# Designing a minibinder against a phospholipase D-like protein from Mesorhizobium

The site on this Mesorhizobium phospholipase D-like domain-containing protein posed an awkward chemical problem. Much of it was loop, rich in alanine, proline and threonine, so a binder had to cover small nonpolar side chains while accommodating polar backbone groups and nearby positive charges.

Target sequence: MDAMTAIGKVLKEAQSRLLVVDPYLDHTILTDFAAMAAEGVKIDLLADAFAPKTIATLVPAVQRWAAQYGAKRPIEARATAPRLLHDRLIVVDDAKVWTVSQSFKDLATRSPASITVSPAEVATLKSAAYSDMWATATPL

Starting minibinder, 68 residues: SARGRELSDAAAAQFVSGFEEVIPDYDRDDARNAYVFAGLTLKYFRSPELRARLERVRERALEIVRSQ

Co-folded model of the target and the binder:
């Protein structure tokens, strides 16, 4: 199963919110993945400011997404201070957490990728921790 | 809302401190993007002191761009 198919199944599970956490997040999350989510699902993208040329591609991609979809596919990107993010994961509806073995920028060029659901106790802790990080991250 | 967009002083300090640590190791492309990104984030900073620190990071980034 290629990375697109595995990630697509996870993204399609969301009914209200996706929080994508990835230290090296770039525009490919929008060009290759995000449209697999249902309309109306809020897409929150959390990157790390450590590699600013990598995350700089998100700004115009988010602007193009907003121009194309408006409120039908709400989106926001933020960055933490440099070197604070150490996880690659997707939080589905503030509850289920899926870990991803590679950054999204690399998934299309590496096959197979592993994506694994976290146990409920870990998911609760991770969801809370990244909601807190999101609240203090800098909007892009 | 404005509150939802502004950083607390603790979060802003963490952000600036992170850049103060990493900026010396940046190549030209990272320094250029750090200069732009940090400039866009100044509007979320409340503290004049933290804004001044972030501006010094931006000046350091520009020096790197010009030296390469």
């Amino acid at each position: 199963m290629d990375a697109m198919t595995a990630i697509g199944k996870v993204l399609k599970e969301a009914q209200s919110r996706l929080l994508v956490v990835d230290p090296y997040l770039d525009h490919t999350i929008l060009t290759d993945f995000a449209a697999m989510a249902a309309e109306g699902v809020k897409i929150d993208l959390l990157a790390d400011a450590f590699a600013p040329k990598t995350i700089a591609t998100l700004v115009p991609a988010v602007q193009r997404w907003a121009a194309q979809y408006g409120a039908k596919r709400p989106i926001e990107a933020r960055a933490t201070a440099p070197r604070l993010l150490h996880d690659r994961l997707i939080v589905v509806d503030d509850a289920k957490v899926w870990t991803v073995s590679q950054s999204f920028k690399d998934l299309a060029t590496r096959s197979p990728a592993s994506i694994t659901v976290s146990p409920a106790e870990v998911a609760t802790l991770k969801s809370a921790a990244y909601s807190d990080m999101w609240a203090t991250a800098t909007p892009l | 809302s404005a509150r939802g967009r502004e950083l607390s002083d603790a979060a802003a300090a963490q952000f600036v401190s992170g850049f103060e640590e990493v900026i010396p190791d940046y190549d030209r492309d990272d320094a250029r993007n750090a200069y732009v990104f940090a400039g866009l984030t100044l509007k979320y900073f409340r503290s004049p002191e933290l804004r001044a620190r972030l501006e010094r990071v931006r000046e350091r980034a520009l020096e790197i761009v010009r030296s390469q």

All structures and binding effects here came from computation, not measurement. Each trial modified the reference, meaning the best design up to that point, and was compared with it. Target residues are always labelled as such; all others belong to the binder.

## 1. R5E/F15Y

Loop residue R5 formed a salt bridge with target E76 and touched target P139, while F15 in helix 1 lay against target A81 and T138. The variant ranked far lower than the starting design. It could not be placed reliably on the target, so the effects of the charge reversal and the added hydroxyl remained unresolved.

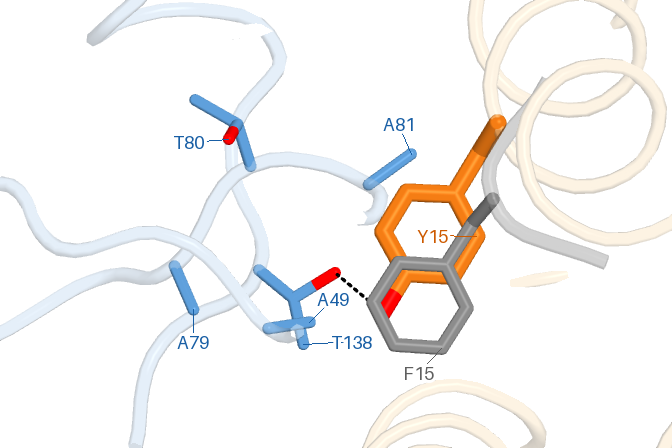
F15Y near target A49, A79, T80, A81 and T138, with the old side chain gray, the new one orange and target residues blue. Each close-up shows one of several predicted models, with close polar atoms joined by dashes; the discussion ignores those that don't recur across predictions.

## 2. F37L

F37 in helix 2 contacted target A79 and L140. Leucine was predicted to stabilize the complex, and this variant became the reference. L37 only grazed target A49, P52, I55 and L140, but F15 gained contacts with target A49 and T80, while D30 lost its salt bridge to target K53. The smaller side chain may have let the neighbouring helix settle closer.

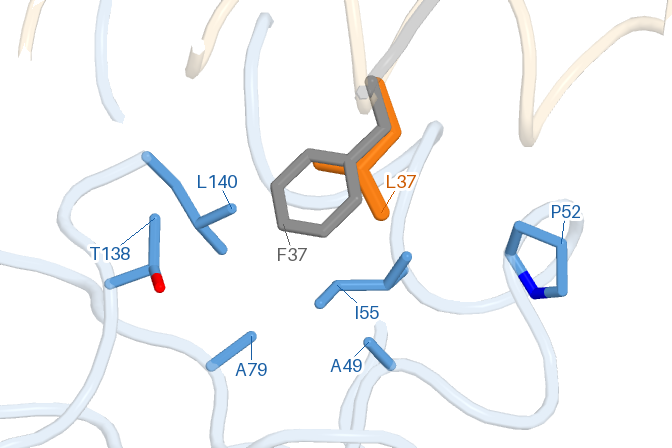
F37L among target A49, P52, I55, A79, T138 and L140.

## 3. Y26L/L37I

Loop residue Y26 hydrogen-bonded to the backbone of target F50 and rested on target F50 and P52; L37 lightly touched the patch around target I55. Together, the substitutions ranked far lower. No dependable binding geometry emerged. Losing the tyrosine's hydrogen bond and putting a β-branched residue in the helix were both plausible costs.

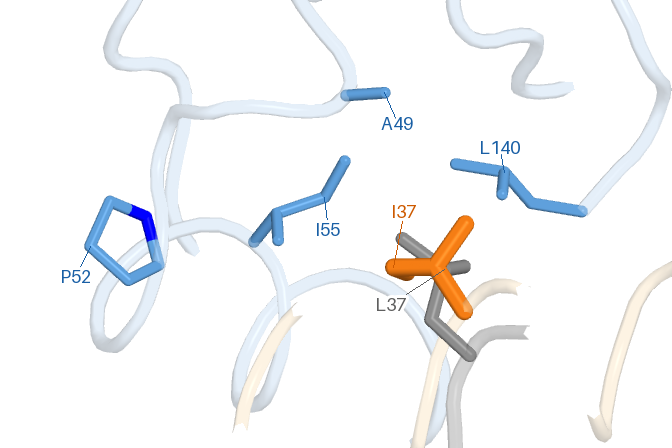
L37I beside target A49, P52, I55 and L140.

## 4. R5K/F15I

R5 still paired with target E76 and touched target P139, and F15 covered target A49, T80, A81 and T138. The prediction was a strongly destabilized complex, with the binder's placement uncertain. Isoleucine may have been unable to span the surface that the ring covered, although the lysine could also have contributed.

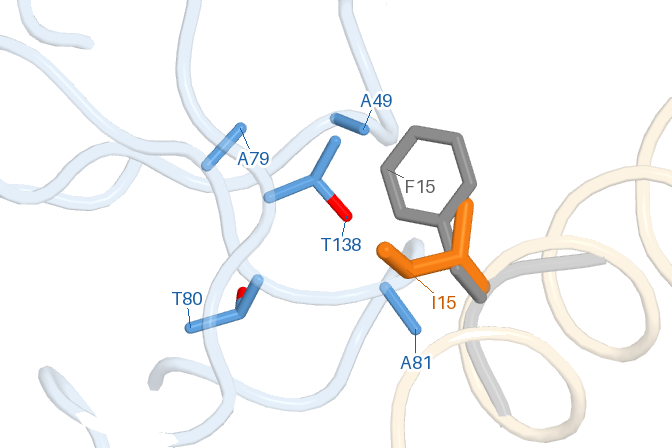
F15I overlaid on the reference pose, with target A49, A79, T80, A81 and T138.

## 5. G18F/Y44I

G18 in helix 1 just reached target P82, and Y44 in helix 2 leaned on target P139. This pair ranked far below the reference and gave no trustworthy pose. Phenylalanine may have been too large for the space over the glycine, or isoleucine a poor replacement for a ring against proline.

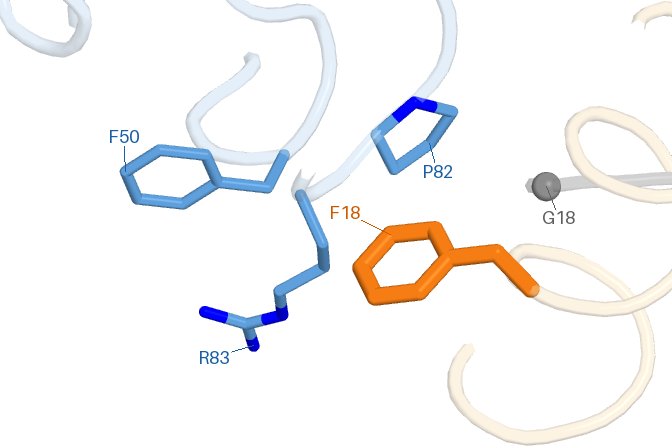
G18F near target F50, P82 and R83.

## 6. F15Y/N33H

F15 sat against target A49, T80, A81 and T138, and N33 in helix 2 against target P52, K53 and A56. The variant ranked higher, and both substitutions were carried forward. Y15 retained target A81 and T138, and H33 kept the asparagine's partners. L37 settled onto target A49 and P52 as D30 eased away from that proline.

Closer packing at L37 may have helped, but neither substitution could be credited alone. The result did suggest that R5E, or its combination with F15Y, had been the trouble in trial 1.

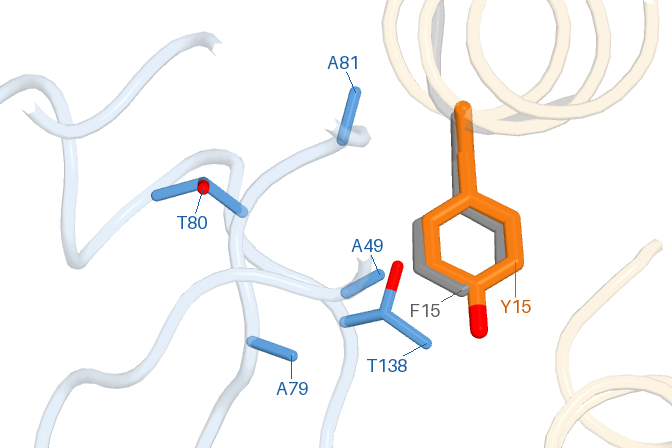
F15Y with target A49, A79, T80, A81 and T138.

## 7. V22K

V22 in helix 1 nestled among target F50, P82 and R83. Lysine there was predicted to destabilize the complex severely, and no reliable pose was found. A long, positive side chain probably suited neither the compact nonpolar contact nor the neighbouring target arginine.

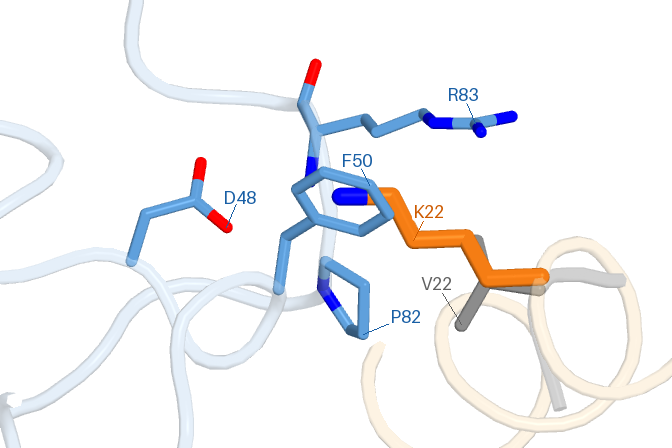
V22K superimposed on the reference pose, near target D48, F50, P82 and R83.

## 8. D30E/L37K

In helix 2, D30 brushed target P52 and K53, while L37 rested on target A49, P52 and I55. The double substitution ranked far lower, leaving the interface undefined. Placing a charge on the leucine's nonpolar patch was a likely penalty, though lengthening D30 may also have mattered.

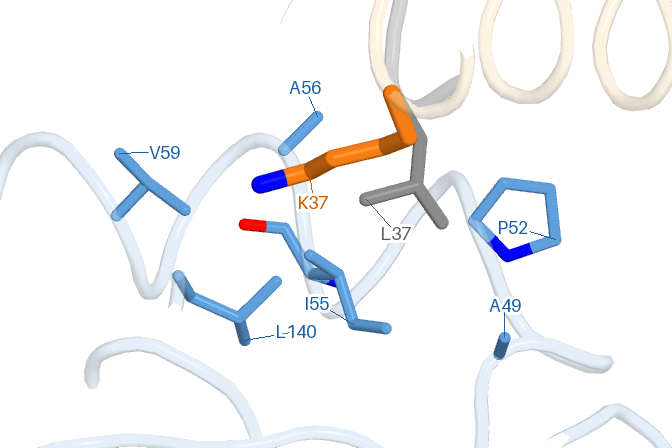
L37K laid onto the reference pose, with target A49, P52, I55, A56, V59 and L140.

## 9. V22Y/Y44I

V22 contacted target F50, P82 and R83, and Y44 covered target P139. A large destabilization was predicted, without a credible bound arrangement. Tyrosine may have overfilled the valine's space. Y44I had now appeared in two poorly ranked variants, which made it suspect without isolating its effect.

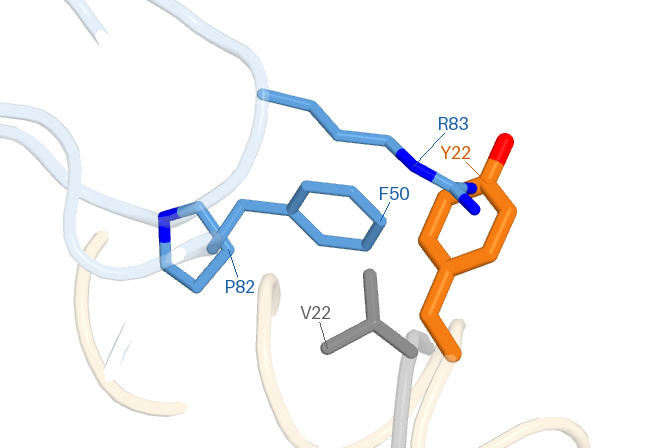
V22Y overlaid on the reference pose beside target F50, P82 and R83.

## 10. D30M

D30 made only glancing contact with target P52 and K53. With methionine in its place, the design ranked far lower. M30 skimmed target F50 and P52, and Y15 gained target T80, but R5, L37 and L40 lost contact with target P139, P52 and V59, respectively. A short, negative side chain near target K53 may have mattered more than its sparse contacts implied.

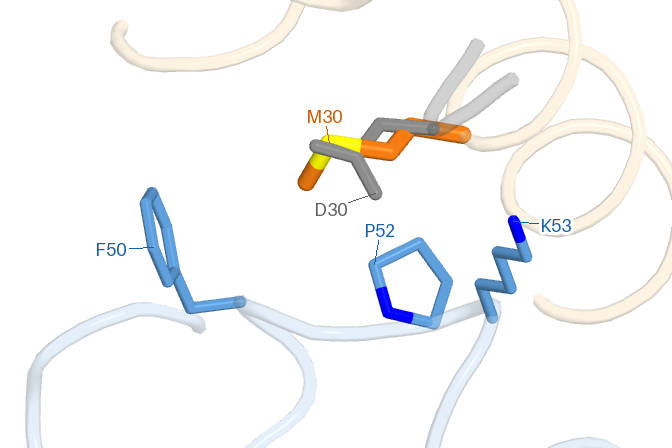
D30M near target F50, P52 and K53.

## 11. D30S/L37M

D30 bordered target P52 and K53, and L37 lay on target A49, P52 and I55. These substitutions were predicted to destabilize the complex greatly. The pose was too uncertain to interpret, but removing the acid and exchanging leucine for a longer, more flexible chain could each have hurt.

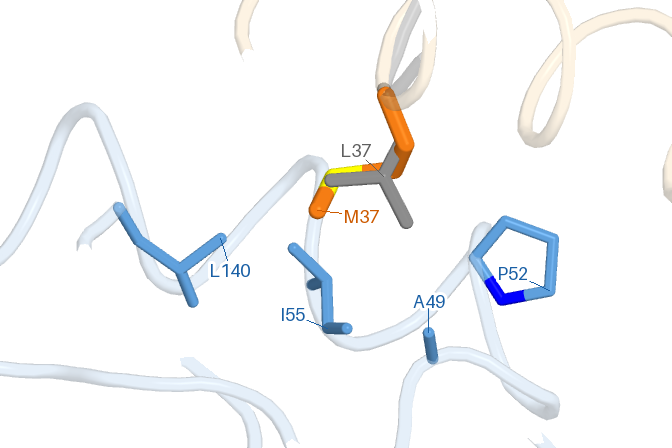
L37M placed on the reference pose, with target A49, P52, I55 and L140.

## 12. S8P/L40Q

Loop residue S8 had no persistent target contact, whereas L40 in helix 2 touched target V59. The pair ranked higher and became the new reference. Neither new side chain engaged the target steadily. Instead, Y15 gained hydrogen bonds to the backbone of target A79 and T138, plus contact with target T80. R5 let go of target E76 and P139, and A11 loosened from target T136.

A small repositioning may have satisfied the tyrosine hydroxyl and outweighed those losses, though which substitution caused it was unclear.

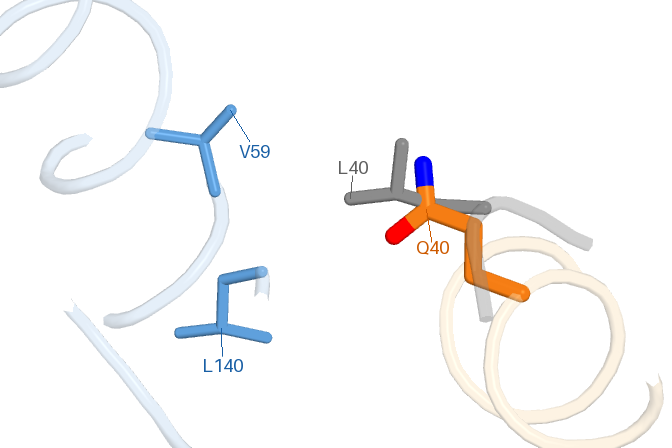
L40Q beside target V59 and L140.

## 13. A11Q/V22T

In helix 1, A11 scarcely reached target T136, and V22 contacted target P82 and R83. This variant ranked lower. Q11 met target T136, Q14 gained target A81 and L84, and Y15 gained target A49. However, T22 made only faint contacts, and Y15 lost target T80 and its backbone hydrogen bonds. The added packing apparently did not repay the lost bonds and the looser, more polar residue at position 22.

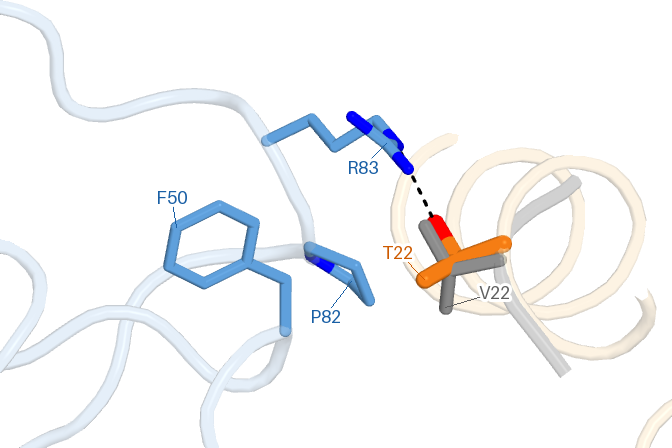
V22T near target F50, P82 and R83.

## 14. R5K/L7E

In the N-terminal loop, R5 lay near the like charge of target R78, and L7 touched target T138. The substitutions were predicted to destabilize the complex. Neither K5 nor E7 held a target contact. R3 gained hydrogen bonds to target T136 and T138, and A11 regained target T136, but Y15 again lost target T80 and its backbone hydrogen bonds. That repeated loss suggested that the tyrosine's seating mattered.

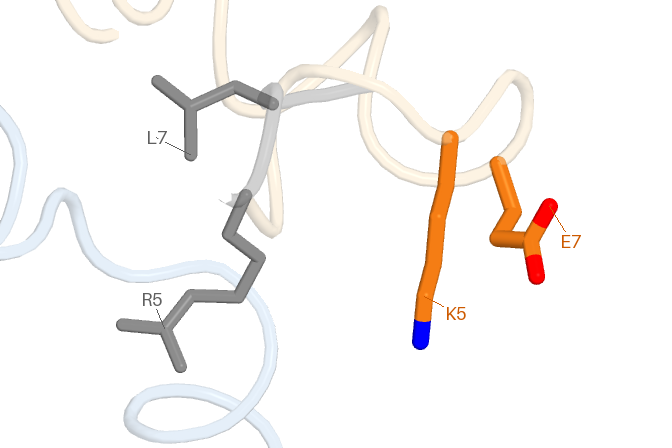
L7E and R5K, with the earlier binder laid onto the new pose and no target residue near enough to draw.

## 15. A34S/Y44F

On helix 2, A34 faced target P52, and Y44 lay across target T138 and P139. The ranking was essentially unchanged, so the reference stayed. S34 and F44 kept the same partners, although L37 lost target P52. The ring at position 44 seemed to matter more than its hydroxyl.

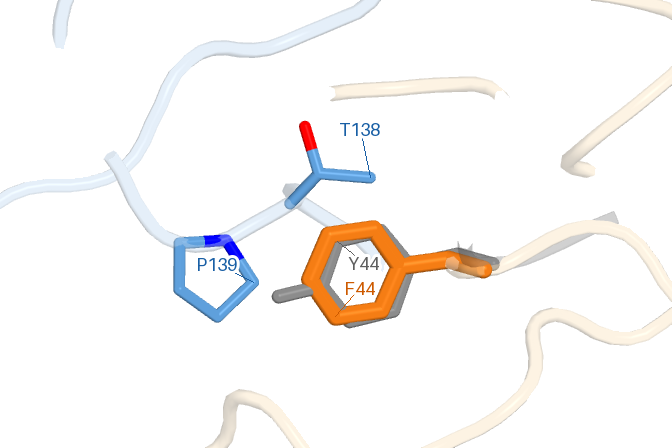
Y44F against target T138 and P139.

## 16. A38I/T41I

A38 had no lasting target contact, and T41, also in helix 2, only grazed target T138. The two isoleucines were predicted to stabilize the complex and were kept. I41 pressed against target T138, and Y15 added a hydrogen bond to that threonine, while I38 found no steady partner. L7 lost target T138, and E21 lost a salt bridge to target R83.

Better nonpolar coverage of the threonine was a plausible reason, but I38 could have contributed through packing within the binder.

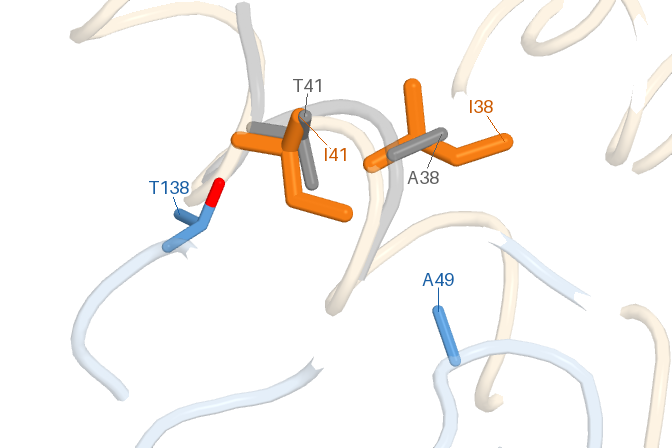
T41I and A38I with target A49 and T138.

## 17. H33A

H33 contacted target P52, K53 and A56. Trimming it to alanine left the design ranked about level with the reference, which was retained. A33 kept target P52 and K53, and the salt bridge between E21 and target R83 returned. The imidazole appeared dispensable, unless the restored bridge offset its loss.

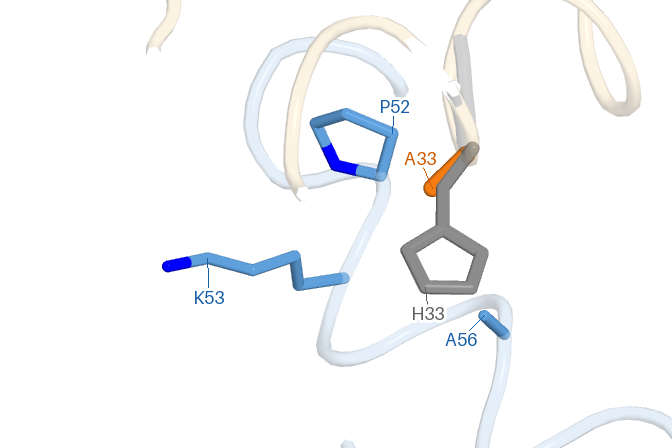
H33A near target P52, K53 and A56.

## 18. E6L/R60Q

Neither E6 in the loop nor R60 in helix 3 touched the target consistently. No appreciable change in the complex's stability was predicted, and the substitutions were not adopted. L6 and Q60 also stayed out of the interface, which probably explained the neutral result.

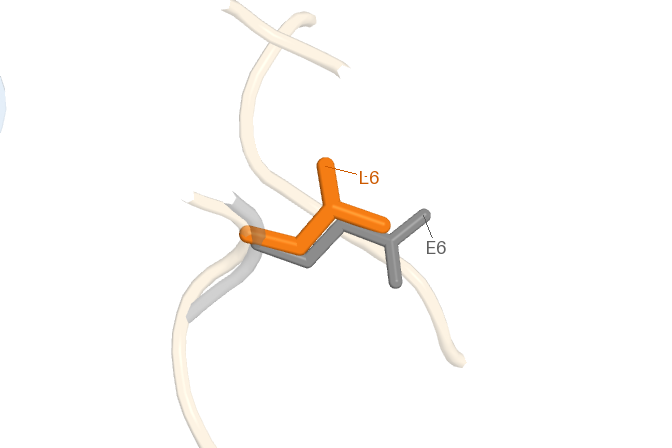
E6L, with no target residue within drawing distance.

## 19. H33W

H33 rested on target P52, K53 and A56. The tryptophan variant ranked about the same, so histidine remained. W33 touched the same residues. With both alanine and tryptophan tolerated, this position probably lay at an open edge of the interface.

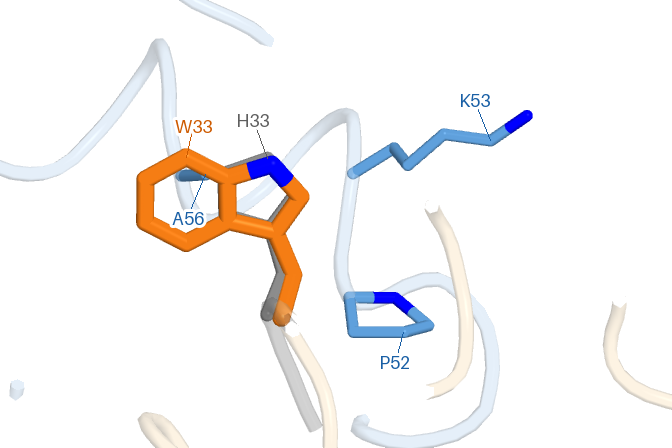
H33W beside target P52, K53 and A56.

## The final design and what the target wants

The best design came from trial 16. It carried S8P/F15Y/N33H/F37L/A38I/L40Q/T41I, ranked far higher than the start and had a confidently predicted interface.

Final sequence: SARGRELPDAAAAQYVSGFEEVIPDYDRDDARHAYVLIGQILKYFRSPELRARLERVRERALEIVRSQ

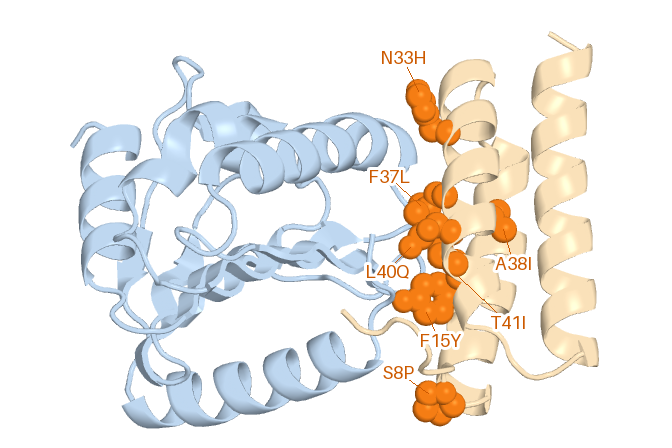
The final complex, with the target pale blue, the binder pale orange and side chains that differ from the start as orange spheres.

The predictions favored closely fitted nonpolar side chains combined with hydrogen bonds to the target's backbone. Y15 did both, covering target T80, A81 and T138 while bonding to the backbone of target A79 and T138. In the final model, Y26 and Q40 also bonded to backbone, at target F50 and P139, respectively.

Around these, the favored packing used leucine rather than phenylalanine at position 37 against target A49, P52 and I55, with F19 and compact V22 at target P82, small A34 at target P52, I41 at target T138 and an aromatic ring at position 44 over target P139. Acidic D27 and D30 paired with target K53. Positions 6, 33 and 60 appeared permissive.

The clearest substitutions to avoid were lysine at position 22 and methionine at position 30, each tested alone. Paired substitutions argued less directly against bulk at 18 or 22, charge at 37, aliphatic replacements for the rings at 15, 26 and 44, and changes that pulled Y15 away from the target's backbone.